Fitting a nanobody to a rhodanese-like protein

How does a binder grip a surface where greasy and charged groups lie side by side? At this site, helices and loops present alanine, leucine and methionine among serines, glutamates and arginine, so covering the nonpolar parts risks stripping water from the polar ones. The target is thiosulfate sulfurtransferase/rhodanese-like domain-containing protein 1, isoform X1, from Galeopterus variegatus.

Target: MAAVPPVPLPLKALVPPPSAPTVSLPELRSLLASGRARLFDVRSREEAAAGTIPGALNIPVSELESALQMEPAAFKALYSAEKPEPEDENLVFFCQMGKRGFQATQLAQGLGYTGARNYTGAYREWFEKEG

Starting nanobody: QVQLQESGGGLVQAGGSLRLSCAKSGRLDNIALSGWFRQAPGKEREFVAAIIYFYDMLNYADSVKGRFTILRDKGMNTAYLQMNSLEPEDTAVYYCAAIPYDESTHEFYVFWGQGTQVTVSS

Computed backbone of the complex, before any changes:
Amino acid sequence: MAAVPPVPLPLKALVPPPSAPTVSLPELRSLLASGRARLFDVRSREEAAAGTIPGALNIPVSELESALQMEPAAFKALYSAEKPEPEDENLVFFCQMGKRGFQATQLAQGLGYTGARNYTGAYREWFEKEG
Amino acid sequence: QVQLQESGGGLVQAGGSLRLSCAKSGRLDNIALSGWFRQAPGKEREFVAAIIYFYDMLNYADSVKGRFTILRDKGMNTAYLQMNSLEPEDTAVYYCAAIPYDESTHEFYVFWGQGTQVTVSS
């Protein structure tokens, strides 16, 4: 029964912040080639309309939390794609430069999407190397 | 708040047509999506057809493409679903829906009508 004494701070303050697991461009290419990743473009609708990674679903980061809590049929109606399930692996979020993709990954993991990952190279890297 | 009332359901023979209507009232200036869903007995609610204002597009479930047409009302107060070439598997309760997005809270809200029964006999 020798439990470590609790520290004086609240327990949440002692837990490390949620991680934002990453994916590099070479790994992303591999996952897409094998059909093992779903891409989410969390930039604005205007940014995505001007060009995105092929196959990506646009969900601006500002609405992502509510979108992931939406009834699956409503999600499919709004985004024209199946709502991801919390058990899904390789849910890859990206934005233009990396910040919003990190935010989206943390947000999705907080909602139980433990397979969420951040493509840190983002659309800027994709466009330079693939586009 | 958005209030929704469907009408136009009924019994129709296979191959026939029906037009559903959805009267909307309340706040309509923040709607991201307005559309139709259905639920057959023992099945989950599924998407049928929608106007997606966020992306300025119409969206149809694969099972109804070419047979159903959503008809727009520029004022957003009334929407119609024209259902042609009806099949027995189209039998369901049809729900009108509206999904506003609140910019200040960043939340979607889904409002459902009470539903109207469509029954397609062989």
């Amino acid at each position: 029964m020798a439990a470590v004494p609790p520290v004086p701070l609240p327990l949440k303050a002692l837990v490390p912040p949620p991680s934002a697991p990453t994916v590099s461009l070479p790994e992303l290419r591999s996952l897409l080639a094998s059909g093992r990743a779903r891409l989410f473009d969390v930039r604005s609708r205007e940014e995505a309309a001007a060009g995105t990674i092929p196959g990506a679903l646009n969900i601006p980061v500002s609405e992502l939390e509510s979108a992931l809590q939406m009834e699956p049929a409503a999600f499919k109606a709004l985004y024209s794609a199946e709502k991801p399930e919390p058990e899904d692996e390789n849910l890859v979020f990206f934005c233009q430069m990396g910040k919003r993709g990190f935010q989206a990954t943390q947000l999705a993991q907080g909602l139980g999407y433990t397979g969420a990952r951040n493509y840190t190279g983002a659309y800027r890297e994709w466009f330079e190397k693939e586009g | 708040q958005v209030q929704l009332q469907e009408s136009g359901g009924g019994l129709v023979q296979a191959g026939g047509s029906l037009r559903l209507s959805c009267a909307k009232s309340g706040r309509l200036d923040n709607i991201a999506l307005s559309g139709w869903f259905r639920q057959a007995p023992g099945k989950e609610r599924e998407f049928v057809a929608a106007i997606i204002y966020f992306y300025d597009m119409l969206n149809y479930a694969d099972s109804v493409k070419g047979r159903f047409t959503i008809l727009r009302d520029k004022g957003m107060n009334t929407a119609y679903l024209q259902m042609n070439s009806l099949e027995p598997e189209d039998t369901a309760v049809y729900y009108c829906a509206a999904i506003p997005y609140d910019e200040s809270t960043h939340e979607f809200y889904v409002f459902w009508g009470q539903g109207t029964q469509v029954t397609v006999s062989s």

All structures and outcomes here are computed, and none has been confirmed by experiment. Numbering runs sequentially along each chain. Every edit is to the binder, and each variant is compared with the baseline, the best design so far.

The binder's His106, in the CDR3 loop, rests against target Ser62. What does H106T do?

Prediction: The variant binds far worse, and the model cannot place it reliably. So modest a contact does not explain this; histidine may also help shape the loop.

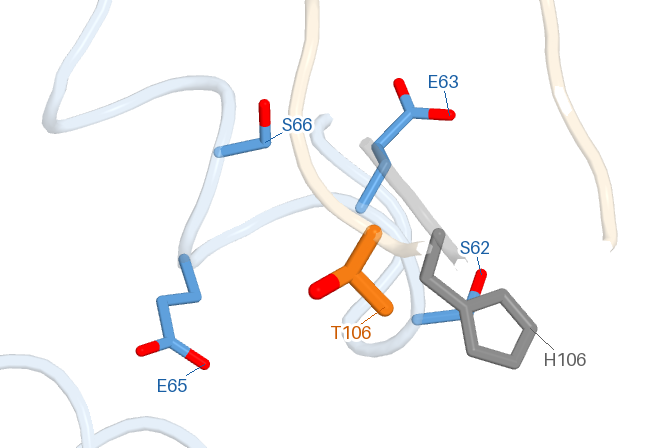
H106T laid onto the earlier pose near target Ser62 and Ser66, with the old side chain gray, the new one orange and the target's residues blue. Throughout, dashed lines are the polar contacts of just the one model drawn; the text goes by what most predictions agree on, which may be fewer bonds.

Also in CDR3, Tyr101 lies against target Glu63. How does a larger ring, Y101W, fare?

Prediction: It scores above the baseline and replaces it. Tryptophan keeps the Glu63 contact and reaches target Ser62, so extra coverage probably helps in this setting.

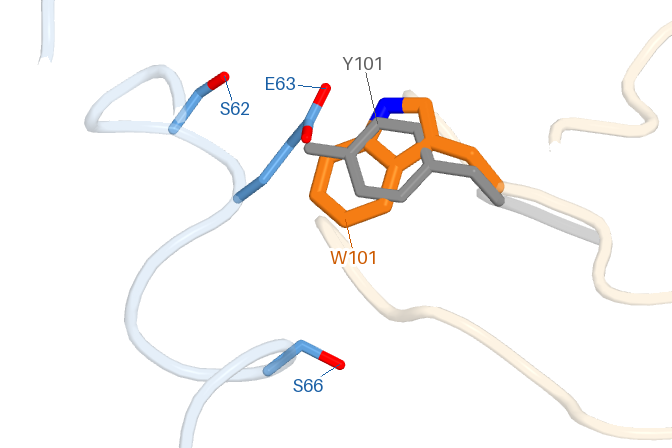
Y101W with target Ser62, Glu63 and Ser66.

Glu107 of CDR3 hydrogen-bonds to target Ser66. What if E107K reverses its charge?

Prediction: Predicted affinity is much higher, and the edit joins the baseline. Lysine only grazes Ser66, so direct contact is an unlikely cause. A positive charge may better suit a region that includes target Glu63.

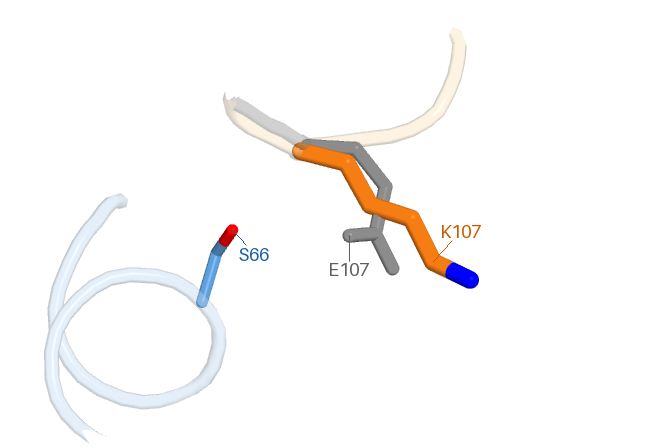
E107K beside target Ser66.

In CDR1, Ala32 brushes target Leu78. In CDR2, Ile52 presses against Leu78, and Phe54 against target Arg45 and Glu63. What comes of A32L/I52V/F54Y?

Prediction: This is a much poorer predicted binder. Leu32 finds no lasting partner, Val52 skims target Ala77 and Leu78, and Tyr54 retains only Arg45. Binder Tyr55 loses its hydrogen bonds to target Asn58, although a salt bridge forms elsewhere. CDR2 may have shifted, but no single edit can be blamed.

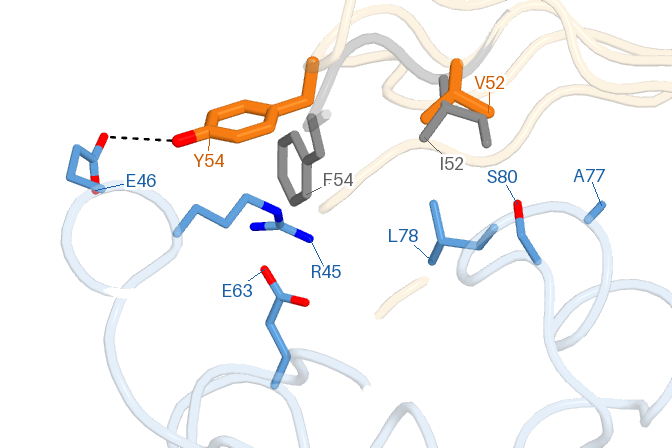
F54Y and I52V with target Arg45, Glu63, Ala77 and Leu78.

Asn30 and Ser34 of CDR1 have no steady hold on the target, while Phe54 meets its Arg45 and Glu63. What about N30G/S34D/F54I?

Prediction: The set is about neutral, and the baseline stands. The new CDR1 residues remain unengaged, and Ile54 trades Glu63 for target Leu78. CDR3 sheds some packing, so gains and losses may cancel.

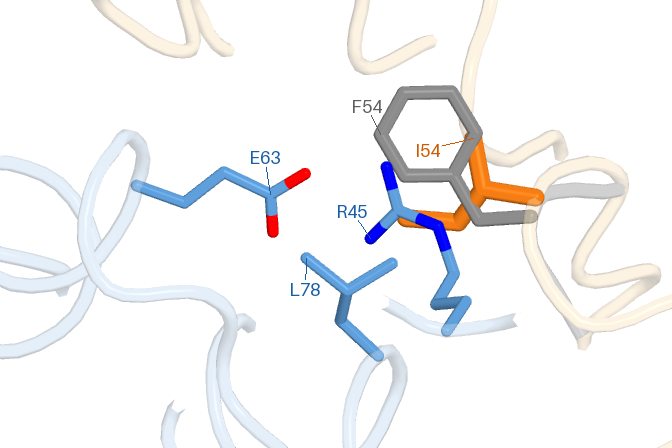
F54I with target Arg45, Glu63 and Leu78.

Phe108 of CDR3 nestles among target Glu63, Ser66, Ala67, Met70 and Leu78, and its backbone hydrogen-bonds to Ser66. What follows from F108G?

Prediction: The edit is very harmful, leaving no dependable binding geometry. Glycine probably leaves that hollow empty and loosens the loop.

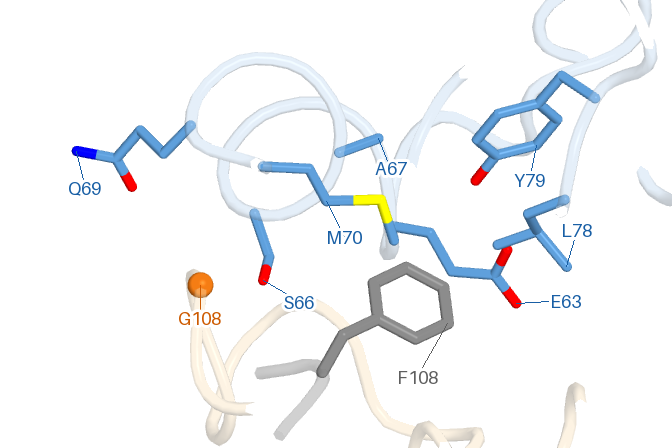
F108G laid onto the earlier pose, with target Ser66, Met70 and Leu78.

Suppose the ring in that hollow gains a hydroxyl. How does F108Y do?

Prediction: It scores far below the baseline. Tyrosine hydrogen-bonds to target Glu63 and keeps the backbone bond, but loses packing with Ser66 and Ala67, while binder Tyr55 loses its bonds to target Asn58. Accommodating the hydroxyl may displace the binder.

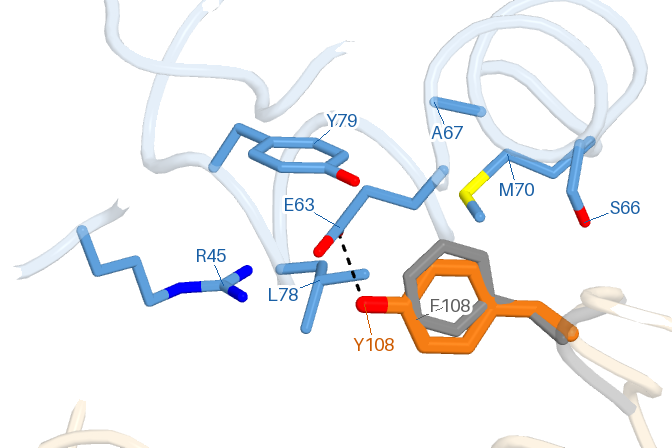
F108Y with target Glu63, Ser66, Met70 and Leu78.

Tyr55 of CDR2 touches target Arg45, Asn58 and Tyr79, hydrogen-bonding to the side chain and backbone of Asn58. What happens with Y55R?

Prediction: Predicted affinity hardly moves, and tyrosine stays. Arginine makes only glancing contact with target Leu78 and Tyr79, which suggests that the Asn58 bonds are less important than they look.

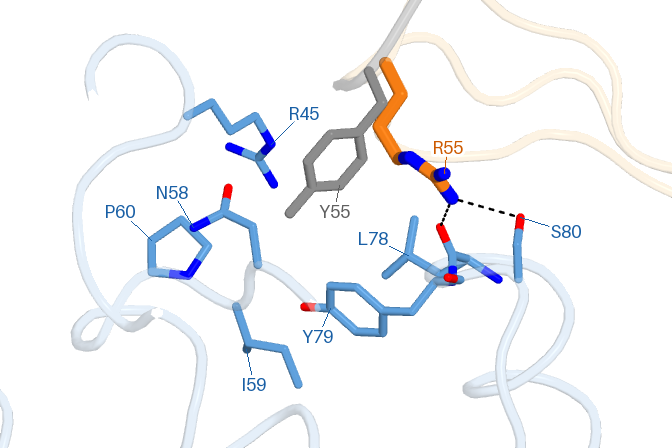
Y55R with target Arg45, Asn58, Leu78 and Tyr79.

Leu33 of CDR1 covers target Ala77 and Leu78. Asn59 of CDR2 hydrogen-bonds to target Ser80 and the backbone of Lys76 and Ala77, and Trp101 meets target Ser62 and Glu63. Where does L33F/N59T/W101F lead?

Prediction: The variant binds much worse, with no trustworthy placement. Phe33 could crowd the helix, or Thr59 could fall short of its backbone, but the edits cannot be separated.

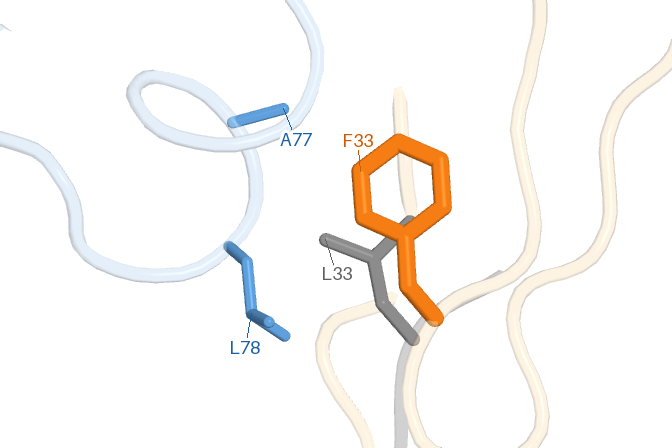
L33F beside target Ala77 and Leu78.

Ala32, Leu33 and Phe108 all touch target Leu78, the first only lightly. What of A32M/L33I/F108G?

Prediction: Predicted affinity is far lower, and the model settles on no convincing complex. F108G does that alone, so we learn little about the CDR1 edits.

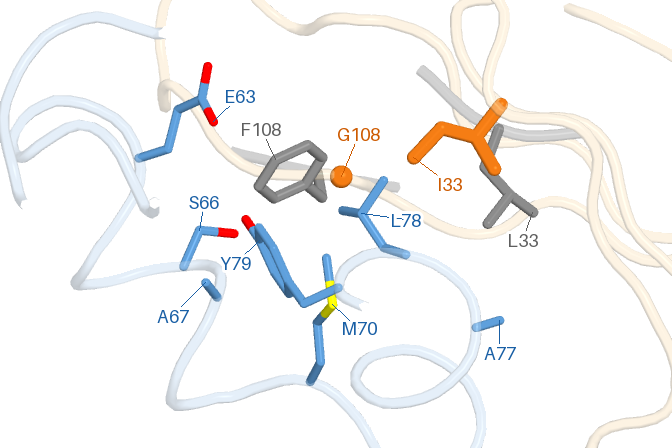
F108G and L33I laid onto the earlier pose, with target Met70, Ala77 and Leu78.

Phe108 spans the space from target Glu63 to Leu78. How does an aliphatic side chain, F108L, compare?

Prediction: It makes a far poorer predicted binder. Leucine keeps target Glu63, Ser66 and Met70 but misses Ala67 and Leu78, and CDR2 loses hydrogen bonds. Being nonpolar is apparently insufficient without the ring's reach and flat shape.

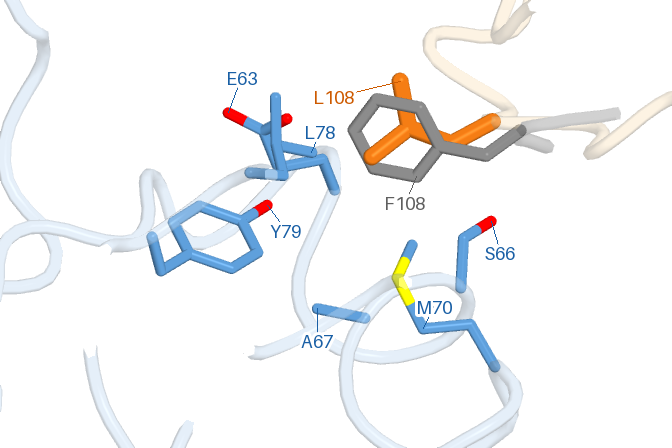
F108L with target Ser66, Ala67, Met70 and Leu78.

What if F108W puts a larger ring where phenylalanine meets target Ala67, Met70 and Leu78?

Prediction: The variant scores well below the baseline. Tryptophan hydrogen-bonds to target Tyr79 but loses Ala67, and binder Ile52, Phe54 and Tyr55 all give up contacts. Its bulk may pry CDR2 away, implying a hollow closely matched to phenylalanine.

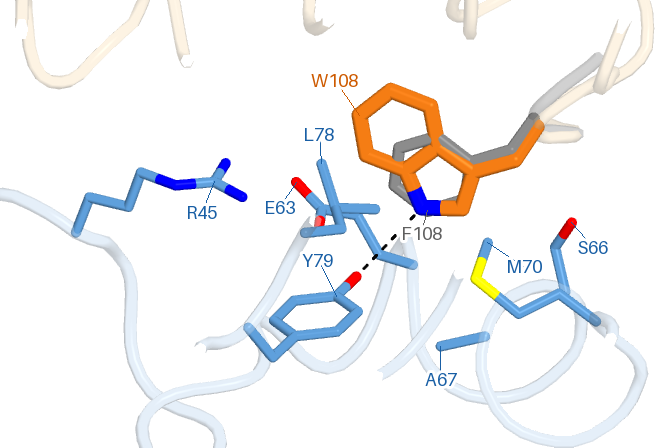
F108W with target Met70, Leu78 and Tyr79.

Ile52 sits against target Leu78, Phe54 against target Arg45 and Glu63, and Trp101 against target Ser62 and Glu63. What is the effect of I52V/F54I/W101Y?

Prediction: The variant binds better and becomes the baseline. Val52 and Ile54 both contact Leu78, Ile54 keeps Arg45, and Tyr101 keeps Glu63. Binder Tyr55 gains a hydrogen bond to target Arg45, and the binder's own framework Arg45 forms a salt bridge with target Glu71. Smaller side chains may seat CDR2 more snugly, though the credit belongs to the set. Tryptophan at 101 is evidently dispensable here.

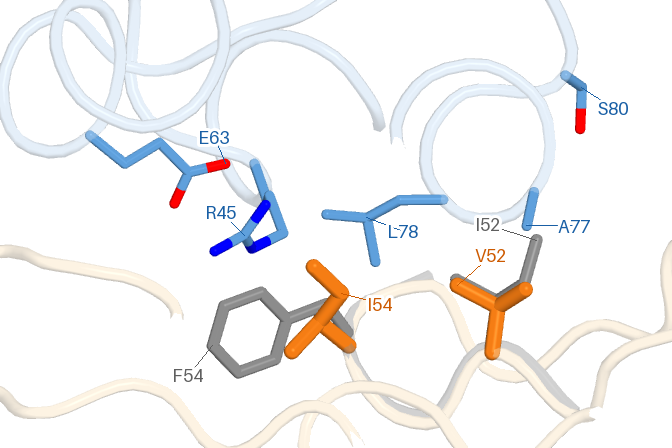
F54I and I52V with target Arg45, Ala77 and Leu78.

Ile54 now touches target Arg45 and Leu78, Tyr55 bonds to target Arg45 and Asn58, and Asn59 to target Lys76, Ala77 and Ser80. How does I54Y/Y55V/N59F turn out?

Prediction: The combination is very harmful, and the binding arrangement becomes uncertain. Valine and phenylalanine side chains cannot hydrogen-bond, so losing that whole polar network is a plausible cause.

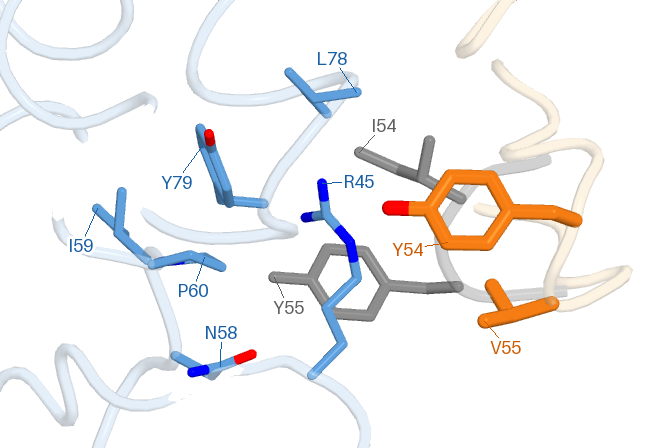
Y55V and I54Y laid onto the earlier pose, with target Arg45, Asn58 and Tyr79.

Asn59 engages target Ser80 and the backbone of Lys76 and Ala77. What does N59E do by itself?

Prediction: Predicted affinity is much lower. Only the Ser80 hydrogen bond survives. Asparagine's amide can donate to backbone carbonyls at the end of a helix, whereas glutamate cannot and is probably repelled by them.

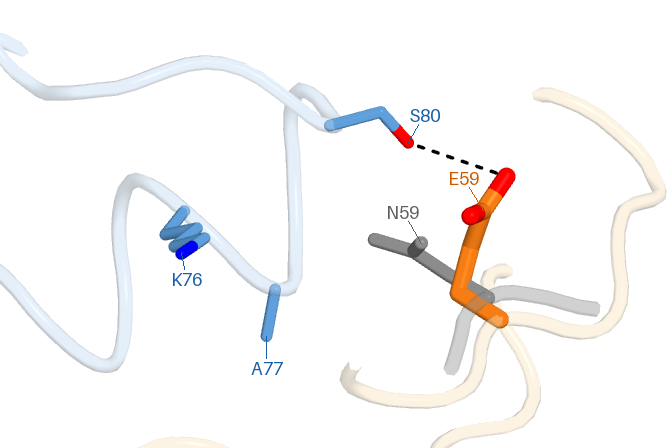
N59E with target Lys76, Ala77 and Ser80.

Tyr55 bonds to target Arg45 and Asn58, Tyr101 rests against target Glu63, and Val110 of CDR3 has no regular partner. What about Y55R/Y101W/V110I?

Prediction: The variant scores level with the baseline, which is kept. Arg55 bonds to target Ser80 and the Leu78 backbone, and Ile110 grazes target Ala74. Trp101 touches Glu63 without reaching Ser62, so its earlier benefit may depend on context.

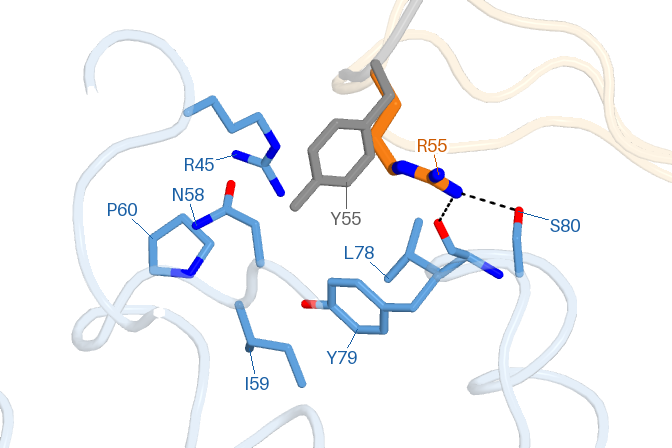
Y55R with target Asn58, Leu78, Tyr79 and Ser80.

And if Y55R alone replaces the tyrosine bonded to target Arg45 and Asn58 in this baseline?

Prediction: The edit is harmless but brings no gain, so it is not adopted. Arginine bonds to target Ser80 and the backbone of Leu78 and Tyr79, and the backbone of binder Ile54 bonds to target Arg45. This polar edge seems to accept different arrangements.

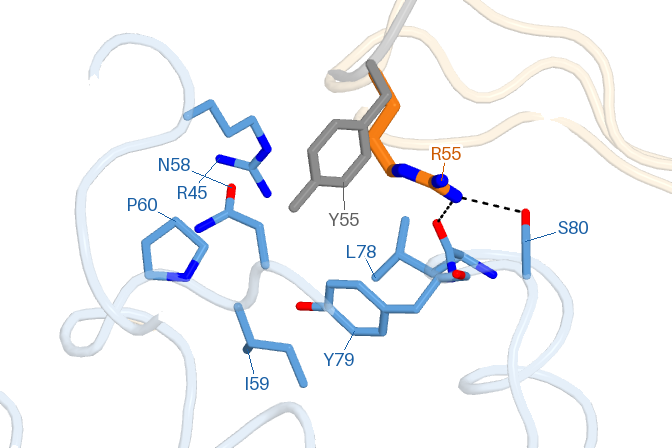
Y55R with target Arg45, Leu78, Tyr79 and Ser80.

The best design overall carries I52V/F54I/E107K, with position 101 back at tyrosine. It is predicted to bind far better than the start, through a confidently modelled interface.

Final nanobody: QVQLQESGGGLVQAGGSLRLSCAKSGRLDNIALSGWFRQAPGKEREFVAAIVYIYDMLNYADSVKGRFTILRDKGMNTAYLQMNSLEPEDTAVYYCAAIPYDESTHKFYVFWGQGTQVTVSS

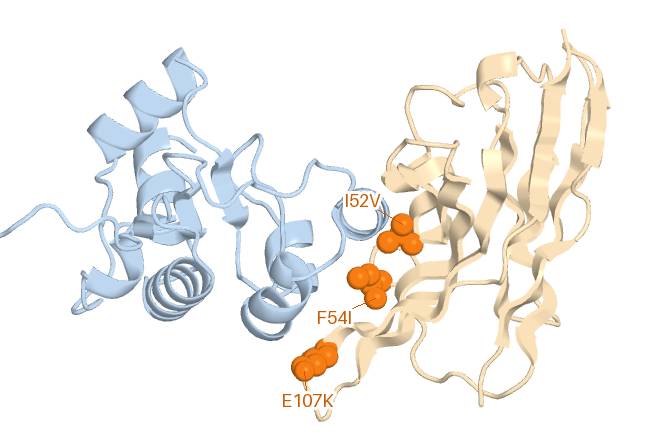
The whole final complex, with the target pale blue, the binder pale orange and side chains that differ from the start as orange spheres.

So what does this target want? The predictions favor phenylalanine at binder position 108, against target Glu63, Met70 and Leu78, and asparagine at 59, bonded to the target backbone at Lys76 and Ala77. They favor lysine over glutamate at 107 and histidine over threonine at 106, although contacts explain neither well.

The best design covers target Ala77 and Leu78 with aliphatic Leu33, Val52 and Ile54. Its framework adds Phe37 and Phe47 against the alanine-rich helix and Arg45 against target Glu71, though these are never varied. There is latitude at binder position 55, for tyrosine or arginine, and at 101, for tyrosine or tryptophan.

The predictions argue against shrinking, enlarging or hydroxylating Phe108 and against an acid at 59. They also caution against judging an edit by its hydrogen bonds, since a variant can gain one and still fit worse in the model.